# Designing an antibody against integron cassette protein Hfx-Cass5

The target is the Hfx-Cass5 domain-containing integron cassette protein from Gammaproteobacteria.

Target sequence: MEIEEISKVEILDNEEMHIVLASGGKPGYQMIYREASEVYWDNERKSFKAPAPRKWSYADWFHHIVKVTHSCSIKLVLVNSTQWVNVPSEVKAGICAK

Starting antibody Fv, numbered sequentially along each chain: VH: EVQLQQSGPELVKPGASVKMSCKASGYTNTFSFTHWVKQKPGQGLEWIGYIYSGDNLIKYNEKFKGKATLTSDKSSSTAYMELSSLTSEDSAVYYCARRLNMGYWGQGTLVTVSA VL: DIVMTQSPATLSVTPGDRVSLSCRASQSIGNQLHWYRQKSHESPRLLIKYATQLESGIPSRFSGSGSGSDFTLSINSVEPEDVGVYYCQNGNPDLYTFGSGTKLEIK

The predicted pose of the binder on its target:
């Protein structure tokens, strides 16, 4: 089980949510899309990402990414130093409530 | 290509309520933040609040709590704002805007409160 | 609440001038600052996002600079179509506060 600290959760201008890893990730993370629907690794941003929401909220997408990465032996961890960029407080609360 | 079409102008009496609409077209996603912004004639812009249609999360500028009520219908990609207990201070153009950084704006709805 | 202070209130210029519009936040807002232009009888239009990023379709004569609490919108060479009111905005997602505006006029 690989433990990955989340350095930043950011909603971009294109409405994608990015979960940025403090470590900068590993090359093998590019293959995450083979294991689960619509979860991708952005190597430029060093983040796991979800598409702009269609049927799911941002909190739903966050928890889905955590579940998918966990099934791939990657444990994503929010820490006190995690930055929240362009994330409304109610969205953060929904993410953190789980 | 995203377009926000707002409902037409309203002439109303003091004490009444008005409900206006903002319909998005040219979209690829059903969820978005819709902001509402007030502009009195010859004056600046004042943020009223937003509604996020995904979770129906609503945030109001404290100044507008009790005055404005935000709702949405994600099946029609339409956001609504109702203004209650109207006074002459509520006479303004009301804009809707989409995305967190307000990249898309409607044409505005003129509300005139006249005794 | 974060107060957004713009200066000057009115700026009268000649076409071709280089101009700078100032915006100051009462507290640090990082790079969460957006600039809009509103022409007479039109909706506001986003020009600059996140302090420095030019919005798609906006002419390259517009640029933004600054971070924290002190921000500047620059127009390298003013054109007659640039007449309007320019607003800065605190873009932090829980309270979107606009500045009072700077009116740009052509002499």
């Amino acid at each position: 089980m690989e433990i990955e600290e989340i350095s930043k959760v950011e909603i971009l201008d294109n409405e994608e949510m990015h979960i940025v890893l403090a470590s900068g990730g590993k090359p093998g993370y590019q293959m995450i899309y083979r294991e689960a629907s619509e979860v991708y690794w952005d190597n430029e941003r060093k983040s796991f990402k979800a598409p702009a929401p269609r049927k799911w909220s941002y909190a739903d997408w966050f928890h889905h990414i955590v579940k998918v990465t966990h099934s791939c032996s990657i444990k994503l961890v929010l820490v006190n130093s995690t930055q929240w960029v362009n994330v409304p407080s109610e969205v953060k609360a929904g993410i953190c409530a789980k | 290509e995203v377009q926000l079409q707002q409902s037409g102008p309203e002439l109303v009496k003091p004490g009444a309520s008005v409900k206006m609409s903002c319909k998005a077209s040219g979209y690829t996603n059903t969820f978005s933040f819709t902001h509402w912004v007030k502009q009195k004639p010859g004056q600046g812009l004042e943020w009223i609040g937003y509604i996020y249609s995904g979770d129906n999360l609503i945030k109001y500028n404290e100044k507008f709590k009790g005055k404005a009520t935000l709702t949405s219908d994600k099946s029609s990609s339409t956001a609504y704002m109702e203004l209650s207990s109207l006074t002459s201070e509520d006479s303004a153009v009301y804009y809707c805007a989409r995305r967190l950084n307000m990249g898309y704006w409607g044409q505005g709805t003129l509300v005139t409160v006249s005794a | 609440d974060i107060v957004m202070t713009q200066s000057p209130a009115t700026l009268s210029v000649t076409p071709g001038d280089r101009v700078s519009l100032s915006c100051r936040a009462s507290q640090s807002i990082g790079n969460q600052l957006h600039w809009y232009r509103q022409k007479s009888h039109e909706s506001p239009r986003l020009l600059i996002k996140y302090a420095t990023q030019l919005e798609s379709g906006i002419p390259s004569r517009f640029s933004g600079s600054g971070s924290g609490s002190d921000f500047t919108l620059s127009i390298n060479s003013v054109e007659p179509e640039d007449v309007g009111v320019y607003y800065c905005q605190n873009g932090n997602p829980d309270l979107y506060t606009f500045g009072s505006g700077t009116k740009l006029e052509i002499k």

All structures and binding effects here come from computation, not experiment.

1. The heavy p.Phe31Tyr + p.Phe33Tyr + p.Arg99Thr mutant is predicted to bind worse than the starting design. Originally, the phenylalanines rest against target Pro53 to Trp56, Tyr58 and Pro88, while Arg99 forms a salt bridge with target Asp13. Threonine cannot supply that charge, a possible cost, but the mutant yields no reliable structure to check.

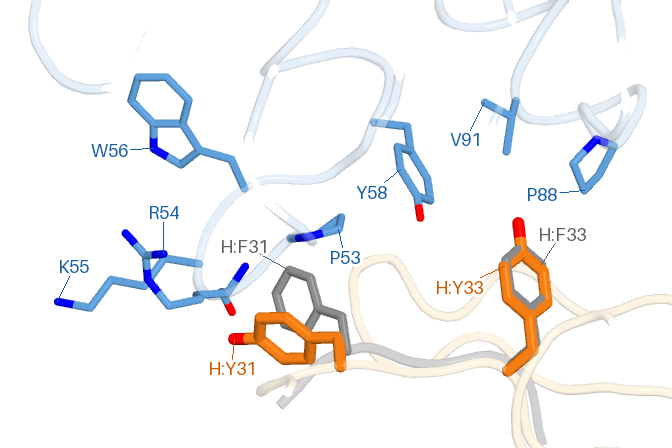
Heavy p.Phe31Tyr + p.Phe33Tyr on the earlier pose near target Trp56, Tyr58 and Pro88, with old side chains gray, new ones orange and target residues blue. Only one of the repeated predictions is pictured each time, with dashes for its possible hydrogen bonds; only those that persist from model to model count as bonds in the text.

2. Predicted affinity following heavy p.Asp55Glu + p.Leu100Asn turns out lower. Asp55 in CDR-H2 had hydrogen-bonded to target Ser57, and Leu100 in CDR-H3 lay against target Ile11 and Pro88. Glutamate lengthens one side chain and asparagine makes the other polar, but their placement is uncertain, so the cause stays open.

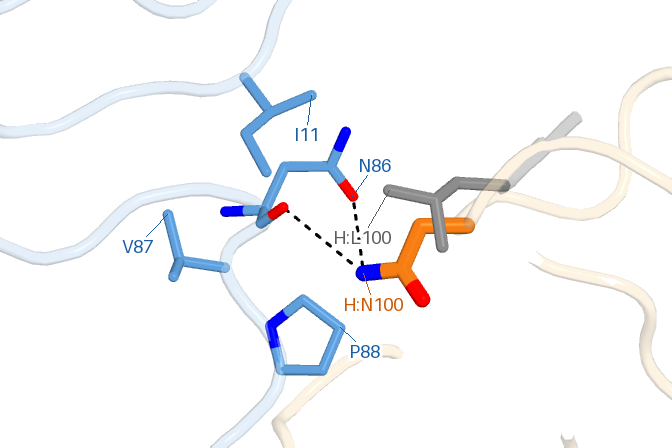
Heavy p.Leu100Asn near target Ile11, Asn86 and Pro88.

3. Change: light p.Tyr50Gln + p.Asp94Trp. Predicted effect on the binder's hold: looser. Tyr50 had hydrogen-bonded to target Asn86, and Asp94 to the side chain and backbone of target Ser89. Those bonds may matter more than relieving repulsion from nearby target Glu90, though the mutant's docking is unresolved.

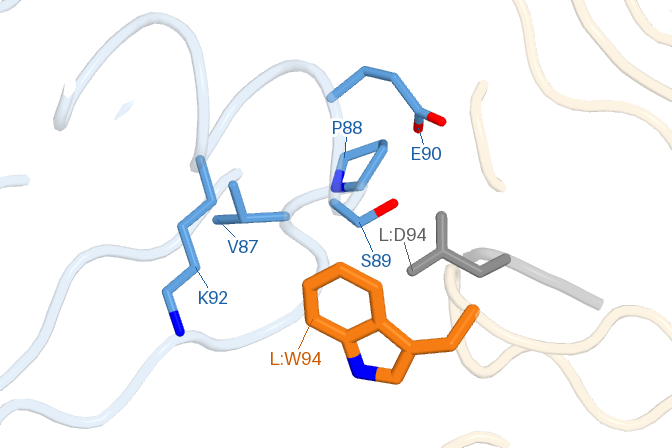
Light p.Asp94Trp near target Pro88, Ser89 and Glu90.

4. The heavy p.Phe33Trp + p.Leu100Gln mutant is predicted to bind far better and becomes the running best. Trp33 keeps the old ring's contact with target Pro88 and trades target Tyr58 for Glu15. Gln100 replaces leucine's nonpolar packing with hydrogen bonds to the side chain and backbone of target Asn86, which suits an amide that can both donate and accept. Heavy Tyr52 also gains a bond to target Glu15. Neither mutation can be credited alone.

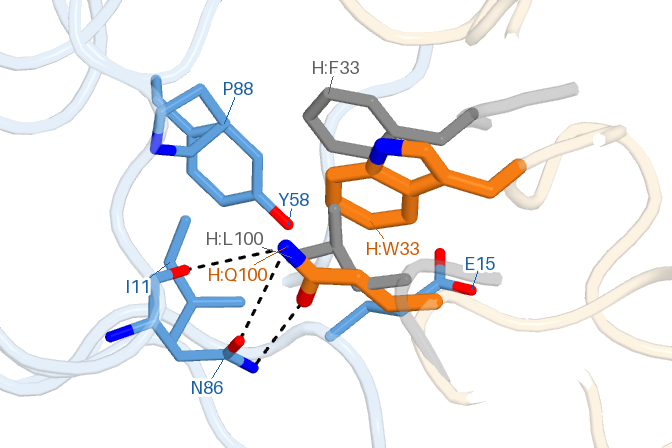
Heavy p.Phe33Trp + p.Leu100Gln with target Glu15, Asn86 and Pro88.

5. Modelled affinity following heavy p.Tyr50Ser + p.Asp55Gly + p.Leu57Phe is far lower. Asp55 had been touching target Ser57 and bonding to the backbone of target Tyr58, while Tyr50 and Leu57 only grazed the area around target Pro88. Removing so much side chain at 50 and 55 could unsettle CDR-H2, but no dependable complex emerges.

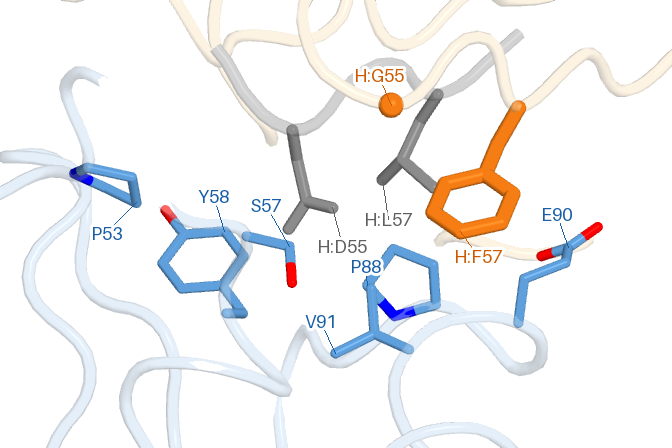
Heavy p.Asp55Gly + p.Leu57Phe near target Ser57, Tyr58 and Glu90.

6. Change: heavy p.Asp55Ser + light p.Pro93Val. Expected effect on the hold: looser. Valine covers target Asn86, Val87 and Pro88 just as proline did. Ser55 still touches target Ser57 but loses aspartate's backbone bond to target Tyr58, and heavy Tyr52 lets go of target Glu15. These losses may contribute in this setting.

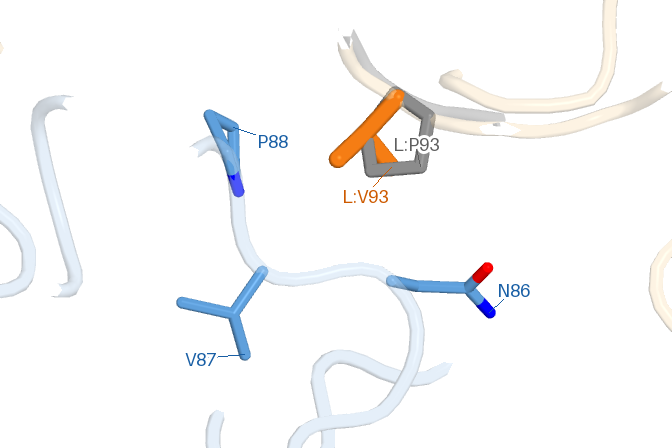
Light p.Pro93Val beside target Asn86, Val87 and Pro88.

7. The light p.Tyr50Pro + p.Pro93Glu mutant is predicted to bind far worse. Proline cannot reproduce tyrosine's hydrogen bond to target Asn86, and glutamate brings a charge to where Pro93 met target Val87 and Pro88. Either could hurt, though the model finds no convincing arrangement.

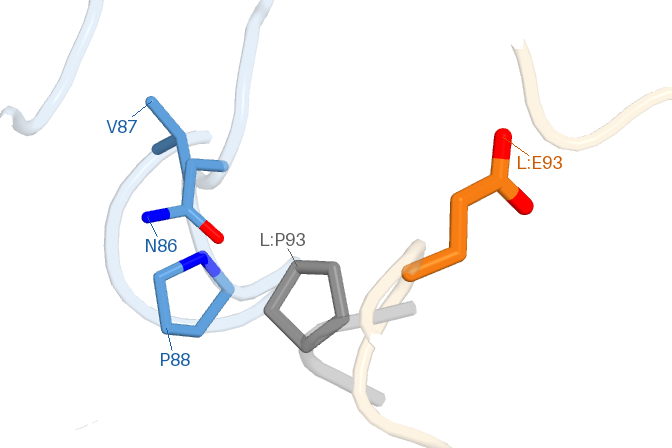
Light p.Pro93Glu on the earlier pose, near target Asn86, Val87 and Pro88.

8. Computed affinity following heavy p.Asp55Ser + p.Asn101Lys is about unchanged, so mutant 4 remains the running best. Ser55 again loses the bond to target Tyr58. Lys101 bonds to target Asn86, whereas asparagine bonded to target Asp13. Heavy Arg99 loses its salt bridge, but light Gln32 and Tyr50 pick up target Asn86 and Asp13 respectively, so gains and losses seem to cancel.

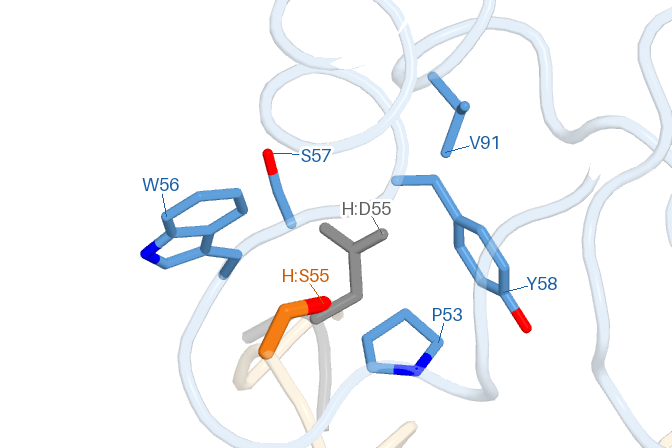
Heavy p.Asp55Ser near target Pro53, Ser57 and Tyr58.

9. Change: heavy p.Tyr52Met + heavy p.Asp55Ser + light p.Pro93Val. Predicted effect on the hold: tighter, making this the running best. Met52 lies against target Glu15 and Tyr58, where tyrosine had made hydrogen bonds. Ser55 now bonds to target Glu15 and touches target Pro53, while Val93 keeps proline's contacts. Only Met52 separates this from mutant 6, so it makes the difference in this background. Its flexible side chain may let the loop settle around the glutamate.

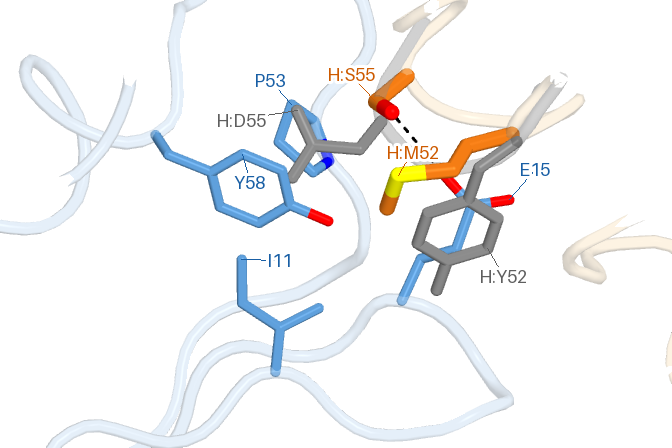
Heavy p.Tyr52Met + p.Asp55Ser near target Glu15, Pro53 and Tyr58, with the old binder laid onto the new pose.

10. The heavy p.Tyr50Phe + light p.Asp94Ser mutant is expected to bind far worse, and its position on the target is unclear. Heavy Tyr50 only brushed target Pro88, whereas light Asp94 bonded to target Ser89. Serine may be a poor substitute for that carboxylate, although the missing tyrosine hydroxyl could also matter.

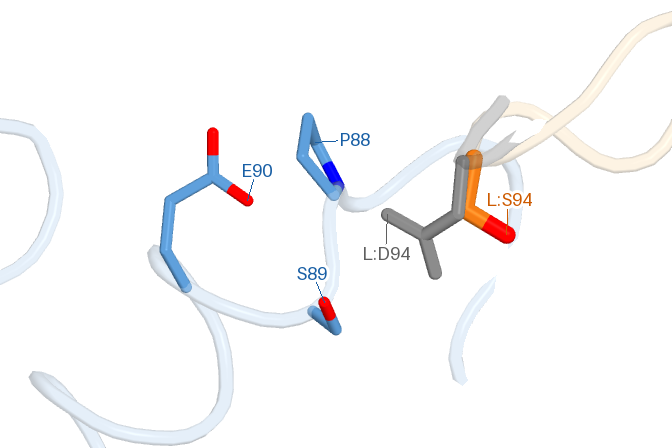
Light p.Asp94Ser on the earlier pose, near target Pro88, Ser89 and Glu90.

11. Predicted affinity following heavy p.Met52Arg + p.Ser55Tyr drops sharply. Met52 and Ser55 had fitted against target Glu15, Pro53 and Tyr58. Arginine might seem a natural partner for glutamate, but both replacements are bulkier and could crowd the site. There is no trustworthy structure to confirm this.

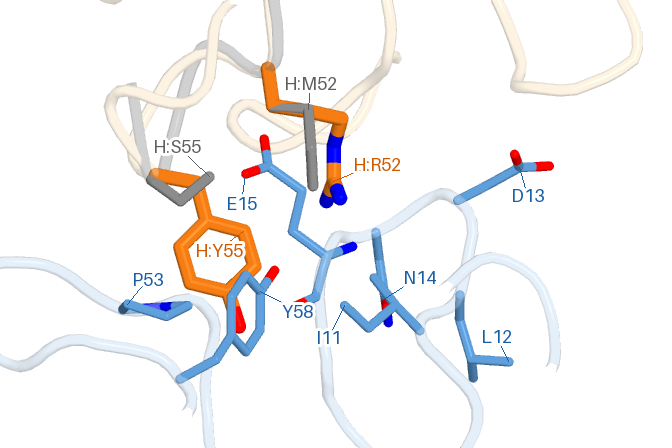
Heavy p.Met52Arg + p.Ser55Tyr on the earlier pose, near target Glu15, Pro53 and Tyr58.

12. Change: heavy p.Met102Leu + light p.Leu95Arg. Modelled effect on the hold: tighter, and this becomes the running best. Neither CDR3 position touches the target consistently, before or after, so direct contacts do not explain the gain. The effect may be indirect: heavy Ser32 gains a backbone-to-backbone bond with target Asp13, while heavy Phe31 leaves target Glu15 and Ala52.

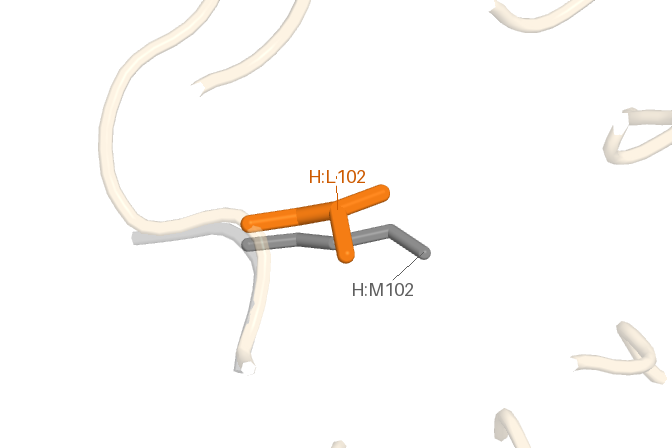
Heavy p.Met102Leu, with no target residue close enough to draw.

13. The heavy p.Thr30Ile + p.Leu57Glu mutant is predicted to bind far worse. Thr30 had only skimmed target Asp13 and Asn14, while Leu57 leaned on target Tyr58. Glutamate would replace that nonpolar contact with another acid near target Glu15 and Glu90, a plausible penalty, though the binding geometry is uncertain.

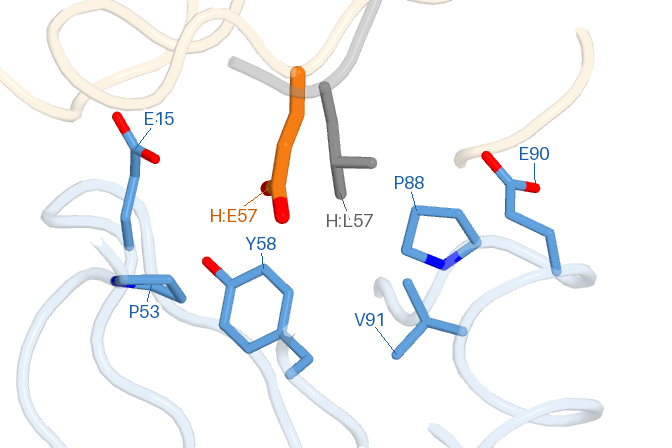
Heavy p.Leu57Glu on the earlier pose, near target Glu15, Tyr58 and Glu90.

14. Computed affinity following heavy p.Gly54Asp + p.Ser55Asp turns out far lower. Gly54 and Ser55 had both hydrogen-bonded to target Glu15. Now the antibody shifts, Asp54 meets target Pro53 and Arg54, and Asp55 has no lasting contact. Aspartate served at 55 in earlier designs, but with the loop now wrapped around a glutamate, the added acids are probably repelled.

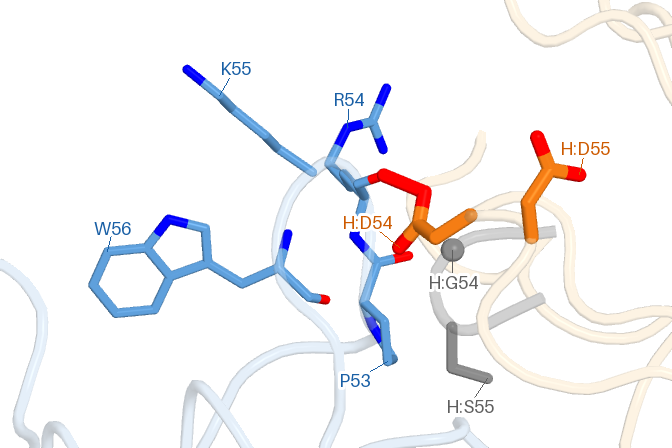
Heavy p.Gly54Asp + p.Ser55Asp near target Pro53, Arg54 and Lys55, with the old binder laid onto the new pose.

15. Change: heavy p.Gln100Asn + light p.Gln32Leu + light p.Gly91Asp. Predicted effect on the hold: much looser, with no settled binding mode. Gln100 had linked the backbone of target Ile11 and Leu12 to target Asn86, and asparagine may be too short for that. Leucine also removes Gln32's bond to target Asn86, and aspartate adds charge where Gly91 only just reached the same residue.

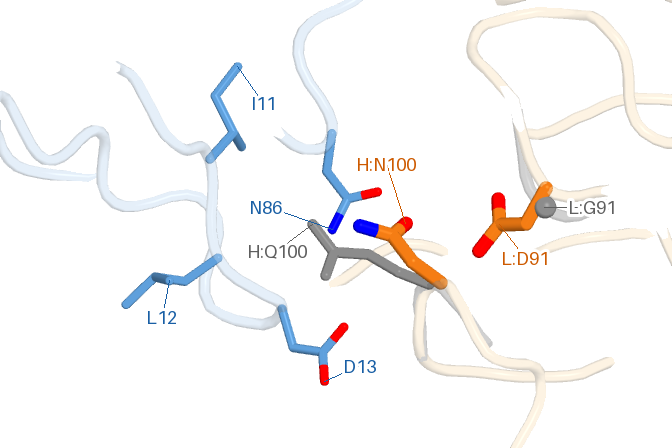
Heavy p.Gln100Asn + light p.Gly91Asp on the earlier pose, near target Ile11, Leu12, Asp13 and Asn86.

16. The heavy p.Thr30Asn + heavy p.Arg99Leu + light p.Asp94Met mutant is expected to bind far worse. Thr30 was peripheral, but nonpolar side chains cannot replace Arg99's salt bridge to target Asp13 or Asp94's bonds to target Ser89. Those are likely costs, though the complex cannot be modelled with confidence.

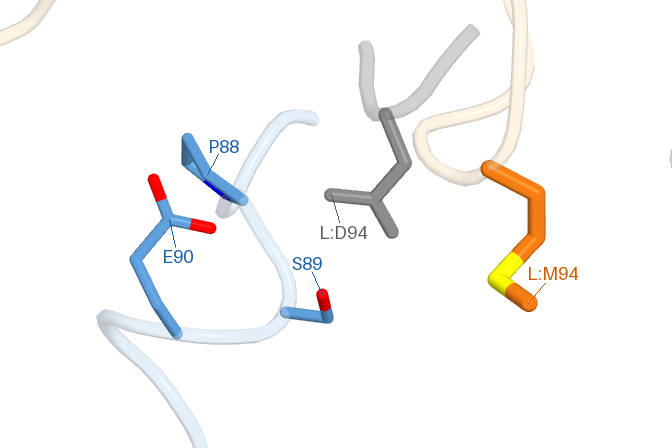
Light p.Asp94Met on the earlier pose, near target Pro88, Ser89 and Glu90.

17. Modelled affinity following heavy p.Gly54Glu + heavy p.Arg99Asn + light p.Val93Asn is far lower. Glu54 keeps glycine's backbone bond to target Glu15 but sets a like charge beside it. Asn99 touches target Asp13 without the salt bridge, and Asn93 gives up valine's packing on target Asn86 to Pro88. Any of these could contribute.

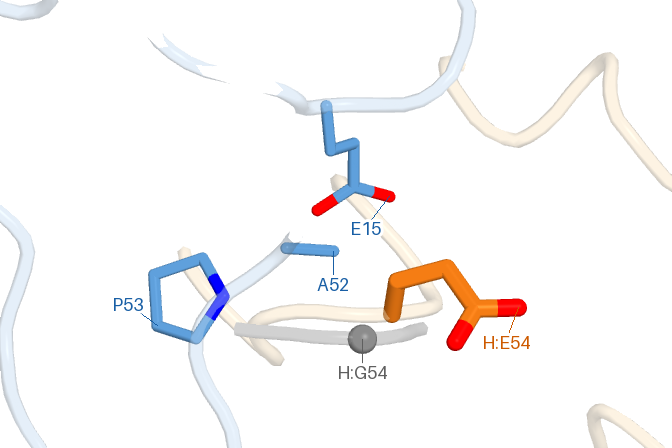
Heavy p.Gly54Glu near target Glu15, Ala52 and Pro53.

18. Change: heavy p.Gly54Lys + light p.Asp94Tyr. Predicted effect on the hold: much looser. Lys54 keeps the backbone bond and touches target Glu15 and Ala52 without forming a salt bridge, while heavy Ser55 loses its backbone bond to target Pro53. That bond also vanished in mutant 17, suggesting that a side chain at 54 disturbs the loop whatever its charge. Tyr94 touches target Ser89 but lacks aspartate's hydrogen bonds.

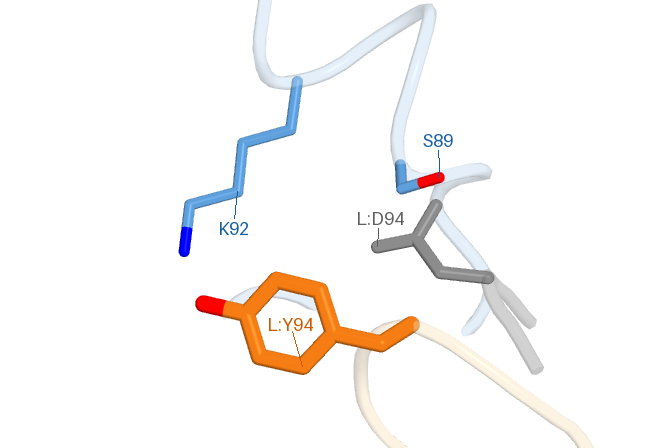
Light p.Asp94Tyr near target Ser89 and Lys92, with the old binder laid onto the new pose.

The best design overall is mutant 12, predicted to bind far better than the start. It carries heavy p.Phe33Trp + p.Tyr52Met + p.Asp55Ser + p.Leu100Gln + p.Met102Leu and light p.Pro93Val + p.Leu95Arg.

Final sequence: VH: EVQLQQSGPELVKPGASVKMSCKASGYTNTFSWTHWVKQKPGQGLEWIGYIMSGSNLIKYNEKFKGKATLTSDKSSSTAYMELSSLTSEDSAVYYCARRQNLGYWGQGTLVTVSA VL: DIVMTQSPATLSVTPGDRVSLSCRASQSIGNQLHWYRQKSHESPRLLIKYATQLESGIPSRFSGSGSGSDFTLSINSVEPEDVGVYYCQNGNVDRYTFGSGTKLEIK

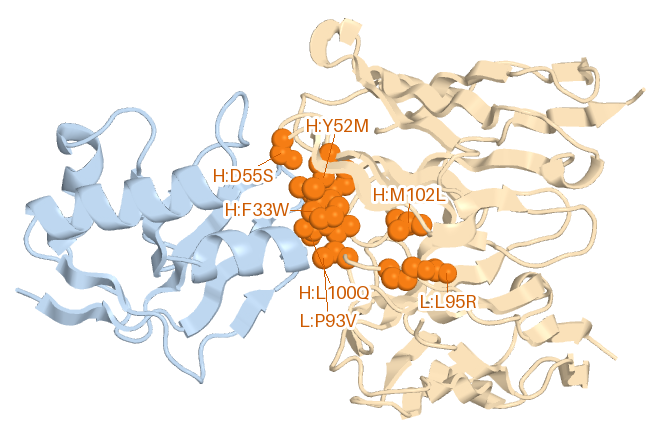
The final complex, with the target pale blue, the binder pale orange and side chains that differ from the start as orange spheres.

The predictions favor a binder that hydrogen-bonds to two stretches of the target, Ile11 to Glu15 and Asn86 to Ser89, with heavy Gln100 long enough to span them. Target Asp13 suits a positive partner, heavy Arg99, and contact with heavy Trp33. Target Glu15 suits small neutral residues, heavy Ser32, Ser53, Gly54 and Ser55, with flexible heavy Met52 alongside. On the light chain, the models favor polar Gln32 and Tyr50 for target Asn86, compact nonpolar Val93 against target Val87 and Pro88, and Asp94 for target Ser89.

The predictions argue against acids or bulk at heavy 54 and 55 once that loop holds target Glu15, polar residues at light 93, and giving up heavy Arg99 or light Asp94, even with target Glu90 close to the latter. Every mutant combined several mutations, so these preferences remain inferences.